Scientist: The target is a bacterial acyl-CoA thioesterase: MADSREPTLRVTMLPRDTNALGTIFGGVILSHIDLAGGVAAAREARRHFVTRAMREVEFIAPVYVGDVVSFYTSLQRRGTTSLTIRVEVEAERFNEPGHNVQVTAAEVVYVAIDEAGKPLSVR

The starting nanobody, numbered sequentially along its chain, is: EVQLVESGGGLVQPGGSLTLSCAASGFTFYDYGMAWYRQAPGKKRELVAYIFPSQLEVYMKSVKGRFTISRDNAKNSVYLQMNSLRAEDTAVYYCAAYWFPWWDTYWGQGTLVTVSS

Predicted complex (target, then binder):
């Protein structure tokens, strides 16, 4: 699917951070989901965003050291002060170039705020 | 030296509740993401819940609405409140910590939770 869409974030999982299980810790993936969603939110509206929620997370496949992990974002919903971004996570296996597997997906809710921390319109 | 020490596991009947605790030392706790994982016999270890340094909580679908993760940065502790327990929740539960961006990961030794009549 090289030409269907561009990832918002793409990261190679480095060998030096191997844990005892040989897999990349899920919290690393969750942190990158939030980062990718935040980038997508900023593209939709030039606002300062805080993350309100991350939901519907289900890990379908592990991520291994050496995998190239891509984070694809899409706008799911635009509210008055919030954006809901769907983030889909795919890994390309180091030992099987061109073979991509779905790792997880999430919906992340971002709320635009002003300098006082009060909700601000995303329109 | 980094240490994560889990406690609170035990035998409980279906529908019951348990609170797991994890005491952390040897690192700057409030900078780390904290998680609970579980591993049932013969199964892969799976994420249960995660809490960001900002205290944003993330739950896997199988436990959402029944489990609550929380952290107390002053006590360097993370907790898992488990309610409405089911037989499929039986597993060894592990506390885990990691620091973005270097992805340093630390694990506890685990605490066994058995849900059985």
């Amino acid at each position: 699917m090289a030409d269907s869409r561009e990832p918002t974030l793409r990261v190679t999982m480095l060998p030096r951070d191997t844990n005892a299980l040989g897999t990349i810790f899920g919290g690393v993936i969750l942190s990158h989901i939030d980062l990718a969603g935040g980038v997508a939110a900023a593209r939709e509206a030039r606002r300062h965003f805080v993350t309100r929620a991350m939901r519907e997370v289900e890990f379908i496949a592990p991520v291994y050291v050496g995998d190239v992990v891509s984070f694809y974002t899409s706008l799911q919903r635009r509210g008055t002060t919030s954006l809901t971004i769907r983030v889909e996570v795919e890994a390309e296996r180091f030992n099987e170039p061109g073979h991509n597997v779905q790792v997880t997906a999430a919906e992340v809710v971002y709320v635009a705020i002003d300098e006082a921390g009060k909700p601000l319109s995303v329109r | 030296e980094v240490q994560l020490v889990e406690s609170g596991g035990g035998l409980v009947q279906p529908g019951g509740s348990l609170t797991l605790s994890c005491a952390a030392s040897g690192f700057t706790f409030y900078d780390y993401g904290m998680a609970w994982y579980r591993q049932a016999p013969g199964k892969k270890r799976e994420l249960v819940a995660y809490i960001f340094p900002s205290q944003l909580e993330v739950y896997m679908k199988s436990v959402k609405g029944r489990f609550t993760i929380s952290r107390d940065n002053a006590k360097n502790s993370v907790y898992l409140q488990m309610n409405s327990l089911r037989a499929e929740d039986t597993a060894v539960y592990y506390c885990a910590a990691y620091w973005f961006p270097w992805w340093d990961t630390y694990w506890g030794q685990g605490t066994l939770v058995t849900v059985s009549s």

Colleague: All the structures and effects here are computational predictions, judged at the binding interface rather than measured.

Scientist: Should Y98F in the binder be considered a downgrade from the starting design?

Colleague: No, it is predicted to be essentially a lateral move. Y98, in CDR3, lies against target F25, G27 and V28. Phenylalanine keeps only the F25 contact, while binder Y50 gains a hydrogen bond to target S31. The hydroxyl seems dispensable, but the starting design remains the current lead.

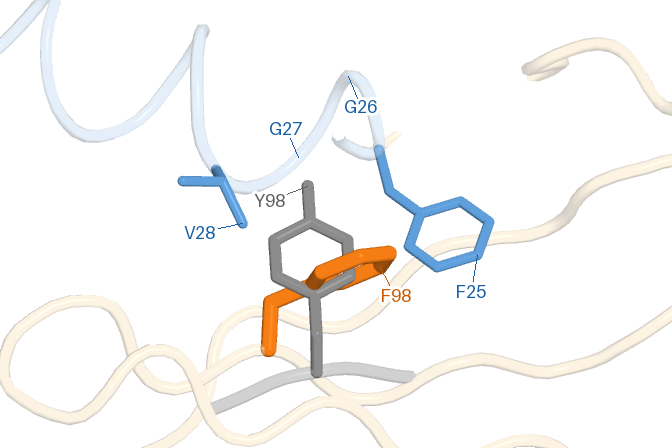
Y98F beside target F25, G26, G27 and V28, with the old side chain gray, the new one orange and target residues blue. In every panel, a dashed line is a polar contact in that particular model; only those that persist from model to model count as bonds in the text.

Scientist: What's the verdict on L56N?

Colleague: Unfavourable, with weaker predicted binding. L56, in CDR2, rests against T51 and A53 on a target strand. The asparagine design has no reliable placement, so its contacts are unknown, but a polar amide probably suits those small side chains less well than leucine does.

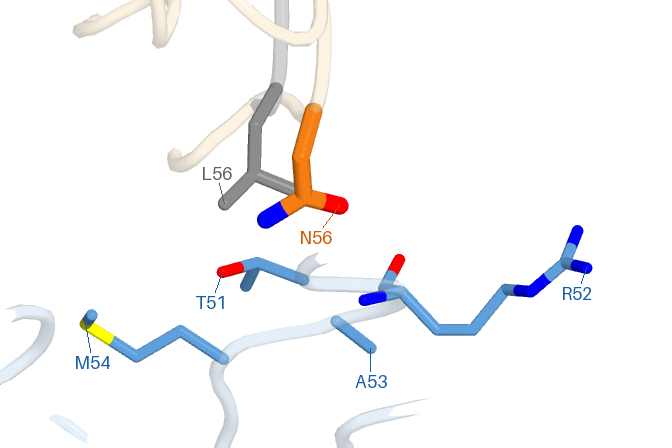
L56N with target T51, R52, A53 and M54.

Scientist: With Y50Q, does the binder become less sticky toward the target?

Colleague: Yes, far less sticky in the prediction. The ring of Y50, in CDR2, covers G27 and L30 on a target helix, and with glutamine the binding arrangement becomes uncertain. Glycine leaves room for a flat ring to approach the backbone, a fit that a flexible polar chain probably cannot reproduce.

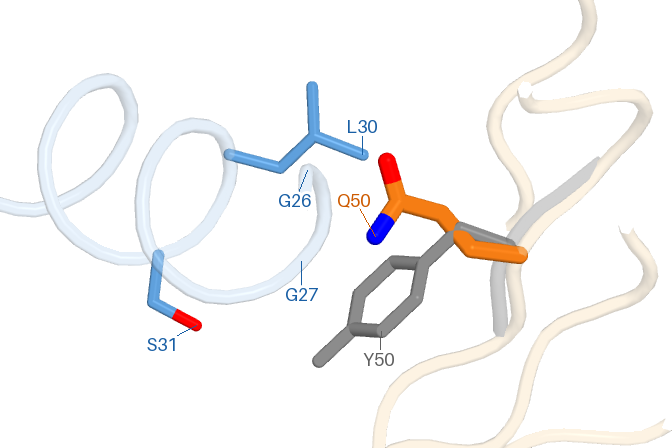
Y50Q laid onto the earlier design's pose, near target G26, G27, L30 and S31.

Scientist: Predict the consequence of F52Y together with F100Y for target engagement.

Colleague: Probably much weaker engagement. In the current lead, F52 in CDR2 touches target L30, S31, D34 and M54, while F100 in CDR3 meets target S31 and H32. The new design cannot be placed with confidence. Burying an added hydroxyl without a partner may be costly, though either substitution could be responsible.

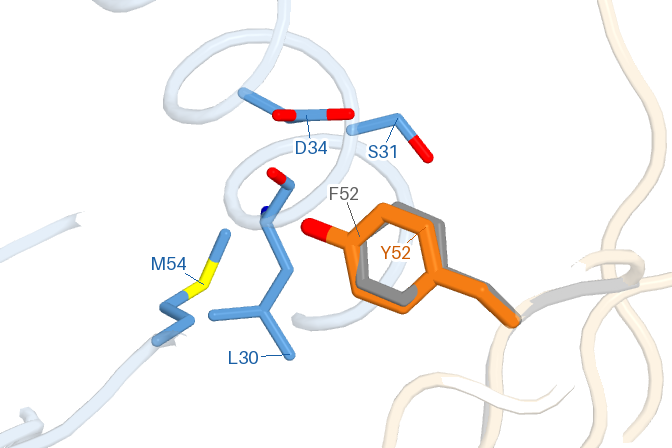
F52Y superimposed on the earlier design's pose, with target L30, S31, D34 and M54.

Scientist: If L56F and Y98W were made together, would binding suffer?

Colleague: Yes, predicted binding would suffer badly. Both bring larger side chains, one where leucine meets target T51 and A53, the other where tyrosine meets target F25, G27 and V28. No dependable complex emerges. Crowding is plausible, but I cannot assign it to either position.

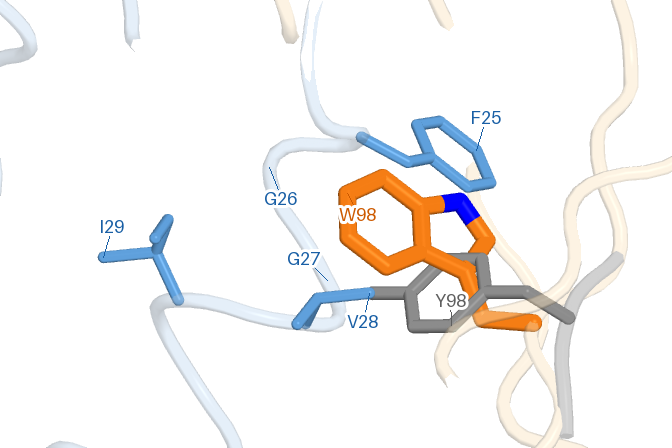
Y98W overlaid on the earlier design's pose, beside target F25, G26, G27, V28 and I29.

Scientist: Is F52W a downgrade from the current lead?

Colleague: Yes, a large predicted downgrade. Phenylalanine fits between the target helix, at L30, S31 and D34, and target M54 on the strand. With tryptophan, the binder's position is unresolved. Since the side chain is still aromatic, size and shape seem to matter here.

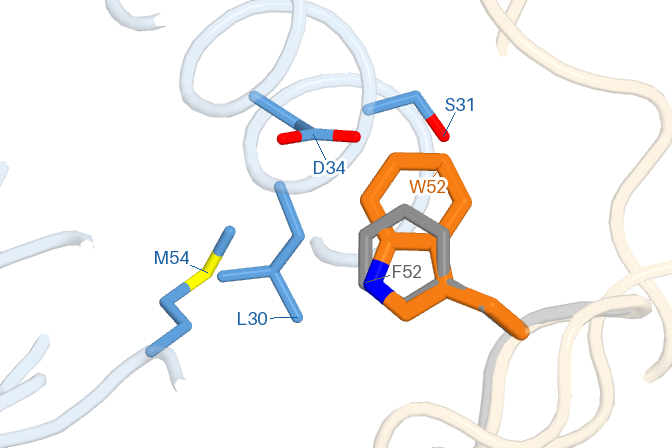
F52W laid onto the earlier design's pose, among target L30, S31, D34 and M54.

Scientist: What's the verdict on V58D?

Colleague: Very unfavourable, with much weaker binding expected. V58, in CDR2, sits against a hydrophobic patch made of target L30, M54 and V57. Aspartate yields no trustworthy arrangement, probably because its charge would have to shed water against side chains that offer nothing in return.

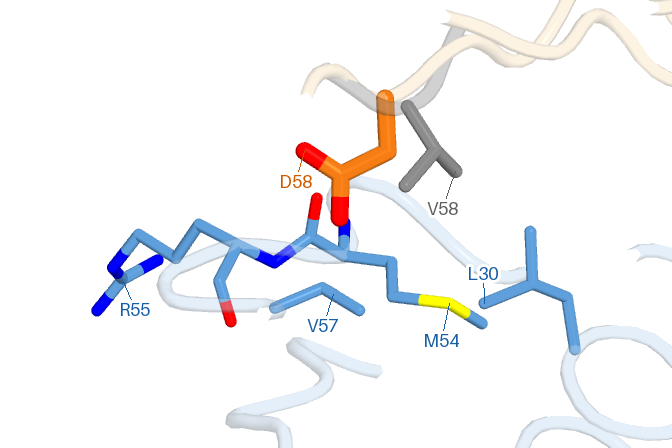
V58D superimposed on the earlier design's pose, with target L30, M54, R55 and V57.

Scientist: With F52V and F100T, does the binder become less sticky?

Colleague: Yes, it is modelled as far less sticky. The original rings together cover target L30, S31, H32, D34 and M54, and without them the binder has no clear placement. Short, branched side chains probably cannot reach across that surface, although their separate effects are unknown.

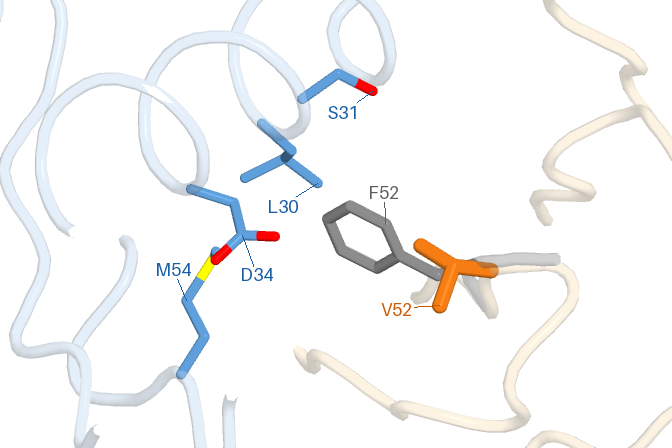
F52V overlaid on the earlier design's pose, near target L30, S31, D34 and M54.

Scientist: What do you predict V58W does to target engagement?

Colleague: Probably much weaker engagement. Valine's contacts with target L30, M54 and V57 give way to an uncertain complex. Tryptophan is hydrophobic but much bulkier, so taken with V58D, this suggests the position needs something both nonpolar and compact.

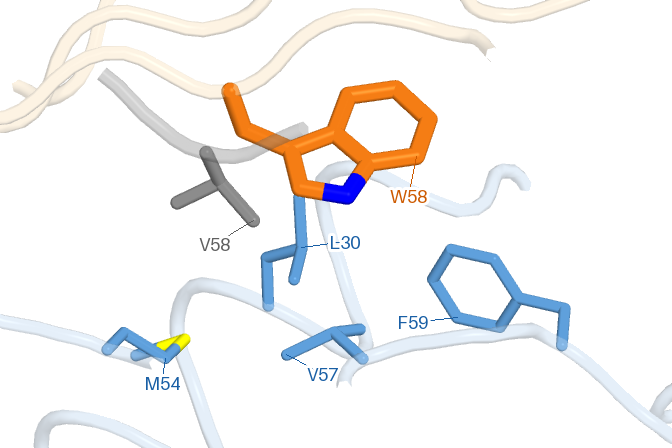
V58W with target L30, M54, V57 and F59.

Scientist: If Y30S were made, would binding suffer?

Colleague: No, predicted binding would actually improve, and this design becomes the current lead. Neither tyrosine nor serine at this CDR1 position keeps a consistent hold on the target. Elsewhere, binder A35 gains contact with target F25, and the backbone of binder W102 forms a hydrogen bond to target R16. The effect is presumably indirect, perhaps through how the loops settle.

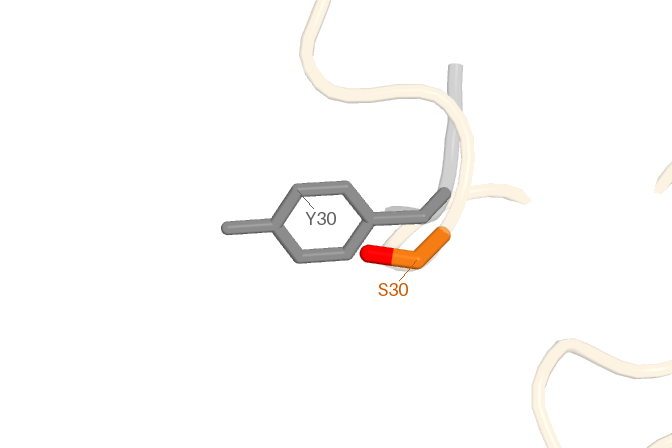
Y30S, with no target residue close enough to be drawn.

Scientist: Should adding L56M and V58D to that lead be considered a downgrade?

Colleague: Yes, a severe one in the prediction. They replace the leucine beside target T51 and A53 and the valine on the hydrophobic patch, and the resulting contacts cannot be read reliably. V58D alone is very damaging in the starting design, so it may suffice here. That leaves methionine's own effect open.

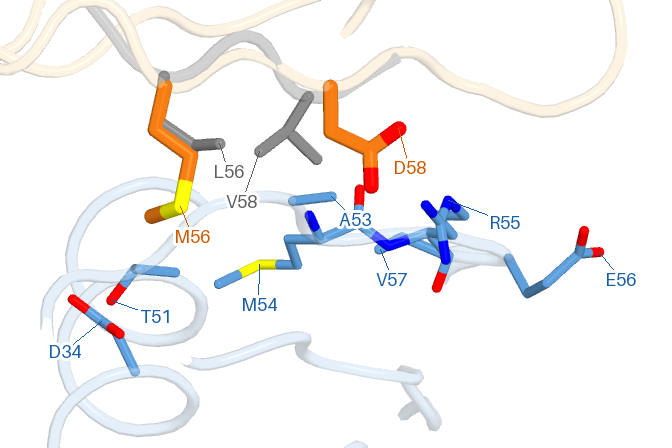
L56M and V58D laid onto the earlier design's pose, with target D34, T51, A53, M54, R55, E56 and V57.

Scientist: What's the verdict on D104G?

Colleague: Strongly unfavourable, with far weaker computed binding. D104, in CDR3, lies near the like charge of target D17 in the starting design, but in the current lead it forms a salt bridge with target R16. Glycine leaves the complex poorly defined. Losing the charge pair, loosening the loop, or both could explain this.

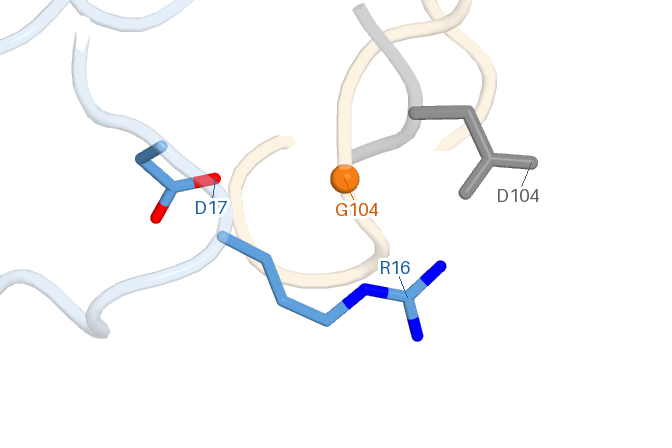
D104G beside target R16 and D17.

Scientist: Does Y50F make the binder less sticky?

Colleague: Yes, it is predicted to be less sticky. In the current lead, Y50 touches target F25 as well as G27 and L30, and phenylalanine loses the F25 contact. Binder A35 and A96 also lose target F25, and binder L47 loses target F59. The hydroxyl may therefore help seat the wider interface, which the ring alone does less well.

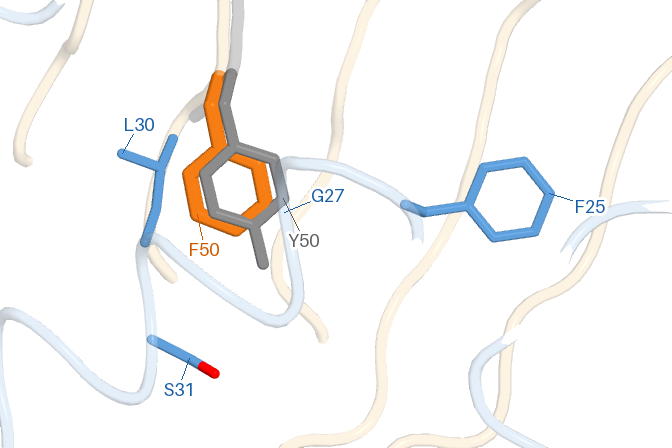
Y50F with target F25, G27, L30 and S31.

Scientist: Predict the consequence of A96L for engagement.

Colleague: Probably weaker engagement. A96, at the base of CDR3, touches target F25. Leucine does too, but binder A35, Y37 and Y98 all lose their contact with that ring. The longer side chain seems to hold it away from its other partners.

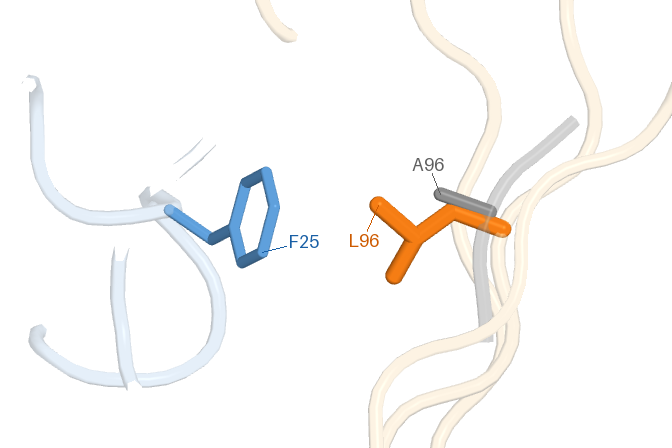
A96L next to target F25.

Scientist: Would binding suffer with A35Y?

Colleague: Yes, it is expected to suffer greatly. A35, in CDR1, offers just a methyl group to target F25, and the tyrosine design has no convincing bound position. A large ring here probably takes up the space that the target's ring needs.

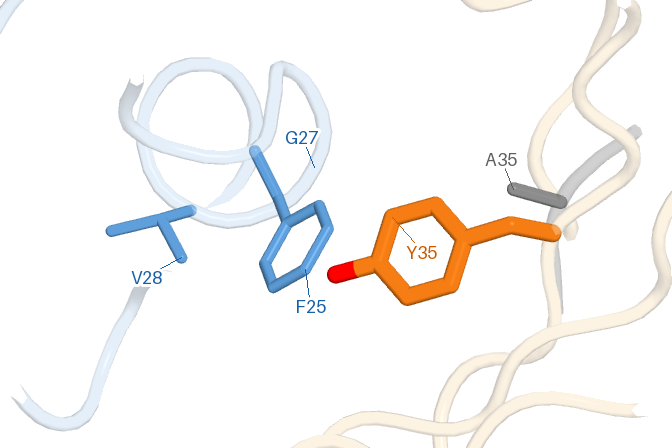
A35Y near target F25, G27 and V28.

Scientist: Is W102T combined with W103G a downgrade?

Colleague: No, a predicted upgrade, and both CDR3 substitutions join Y30S in the current lead. Threonine keeps the backbone hydrogen bond that W102 makes to target R16. W103 lies against target V11, L14, R16 and H32, whereas glycine only grazes R16. Those contacts don't explain the gain. The loop may sit more comfortably with less bulk, but neither substitution can be credited alone.

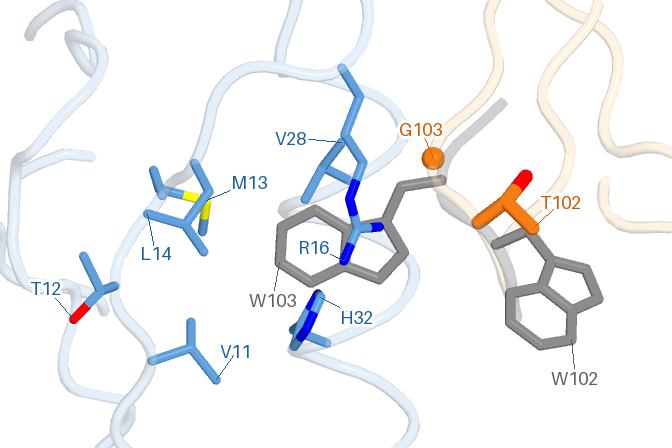
W102T and W103G with target V11, T12, M13, L14, R16, V28 and H32.

Scientist: What's the verdict on W99S?

Colleague: Favourable: predicted binding improves, and the substitution is carried forward. Neither tryptophan nor serine at this CDR3 position makes lasting contact with the target, so the contacts offer no explanation. A small polar residue might help the loop position its neighbours, binder Y98 and F100.

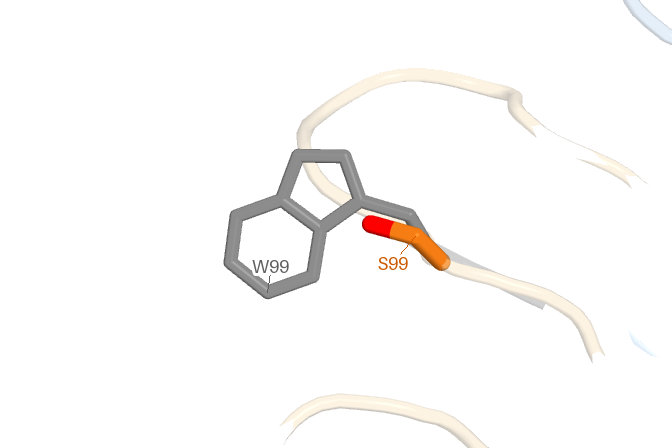
W99S, with no target residue near enough to be shown.

Scientist: Which design is best overall?

Colleague: The one carrying Y30S, W99S, W102T and W103G. It ranks far above the start in the predictions, with a confidently modelled interface: EVQLVESGGGLVQPGGSLTLSCAASGFTFSDYGMAWYRQAPGKKRELVAYIFPSQLEVYMKSVKGRFTISRDNAKNSVYLQMNSLRAEDTAVYYCAAYSFPTGDTYWGQGTLVTVSS

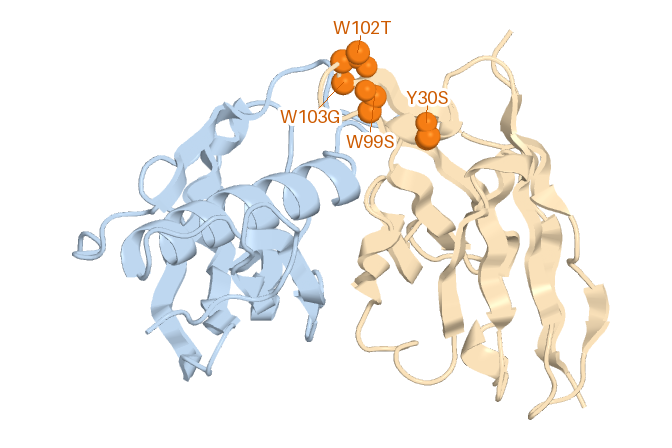
The whole final complex, with the target pale blue, the binder pale orange and side chains that differ from the start as orange spheres.

Scientist: So what does this target want from a binder?

Colleague: The predictions favour a close enclosure of target F25, formed by binder A35, Y37, Y50, A96, Y98, T105 and W107. Small side chains suit positions 35 and 96, tyrosine is preferred at 50, and either tyrosine or phenylalanine serves at 98.

Along the target's helix and strand, they favour fitted hydrophobic side chains. Binder F52 covers target L30, S31 and M54, compact V58 meets target L30, M54 and V57, and L56 rests on target T51 and A53. Binder F100 lies against target S31 and H32, though it is never varied alone.

The framework also makes contacts, untested by substitution. Binder Y37 hydrogen bonds to the backbone of target G26, binder L47 and M60 touch target F59, and binder K61 pairs backbone to backbone with target V57.

The predictions argue against extra bulk at binder positions 35, 52, 58 and 96, asparagine at 56 and aspartate at 58. They also favour aspartate over glycine at 104, although its salt bridge is not among the final contacts. Outside the core, they favour smaller residues over the large aromatics at 30 and 99, and at 102 and 103 taken together.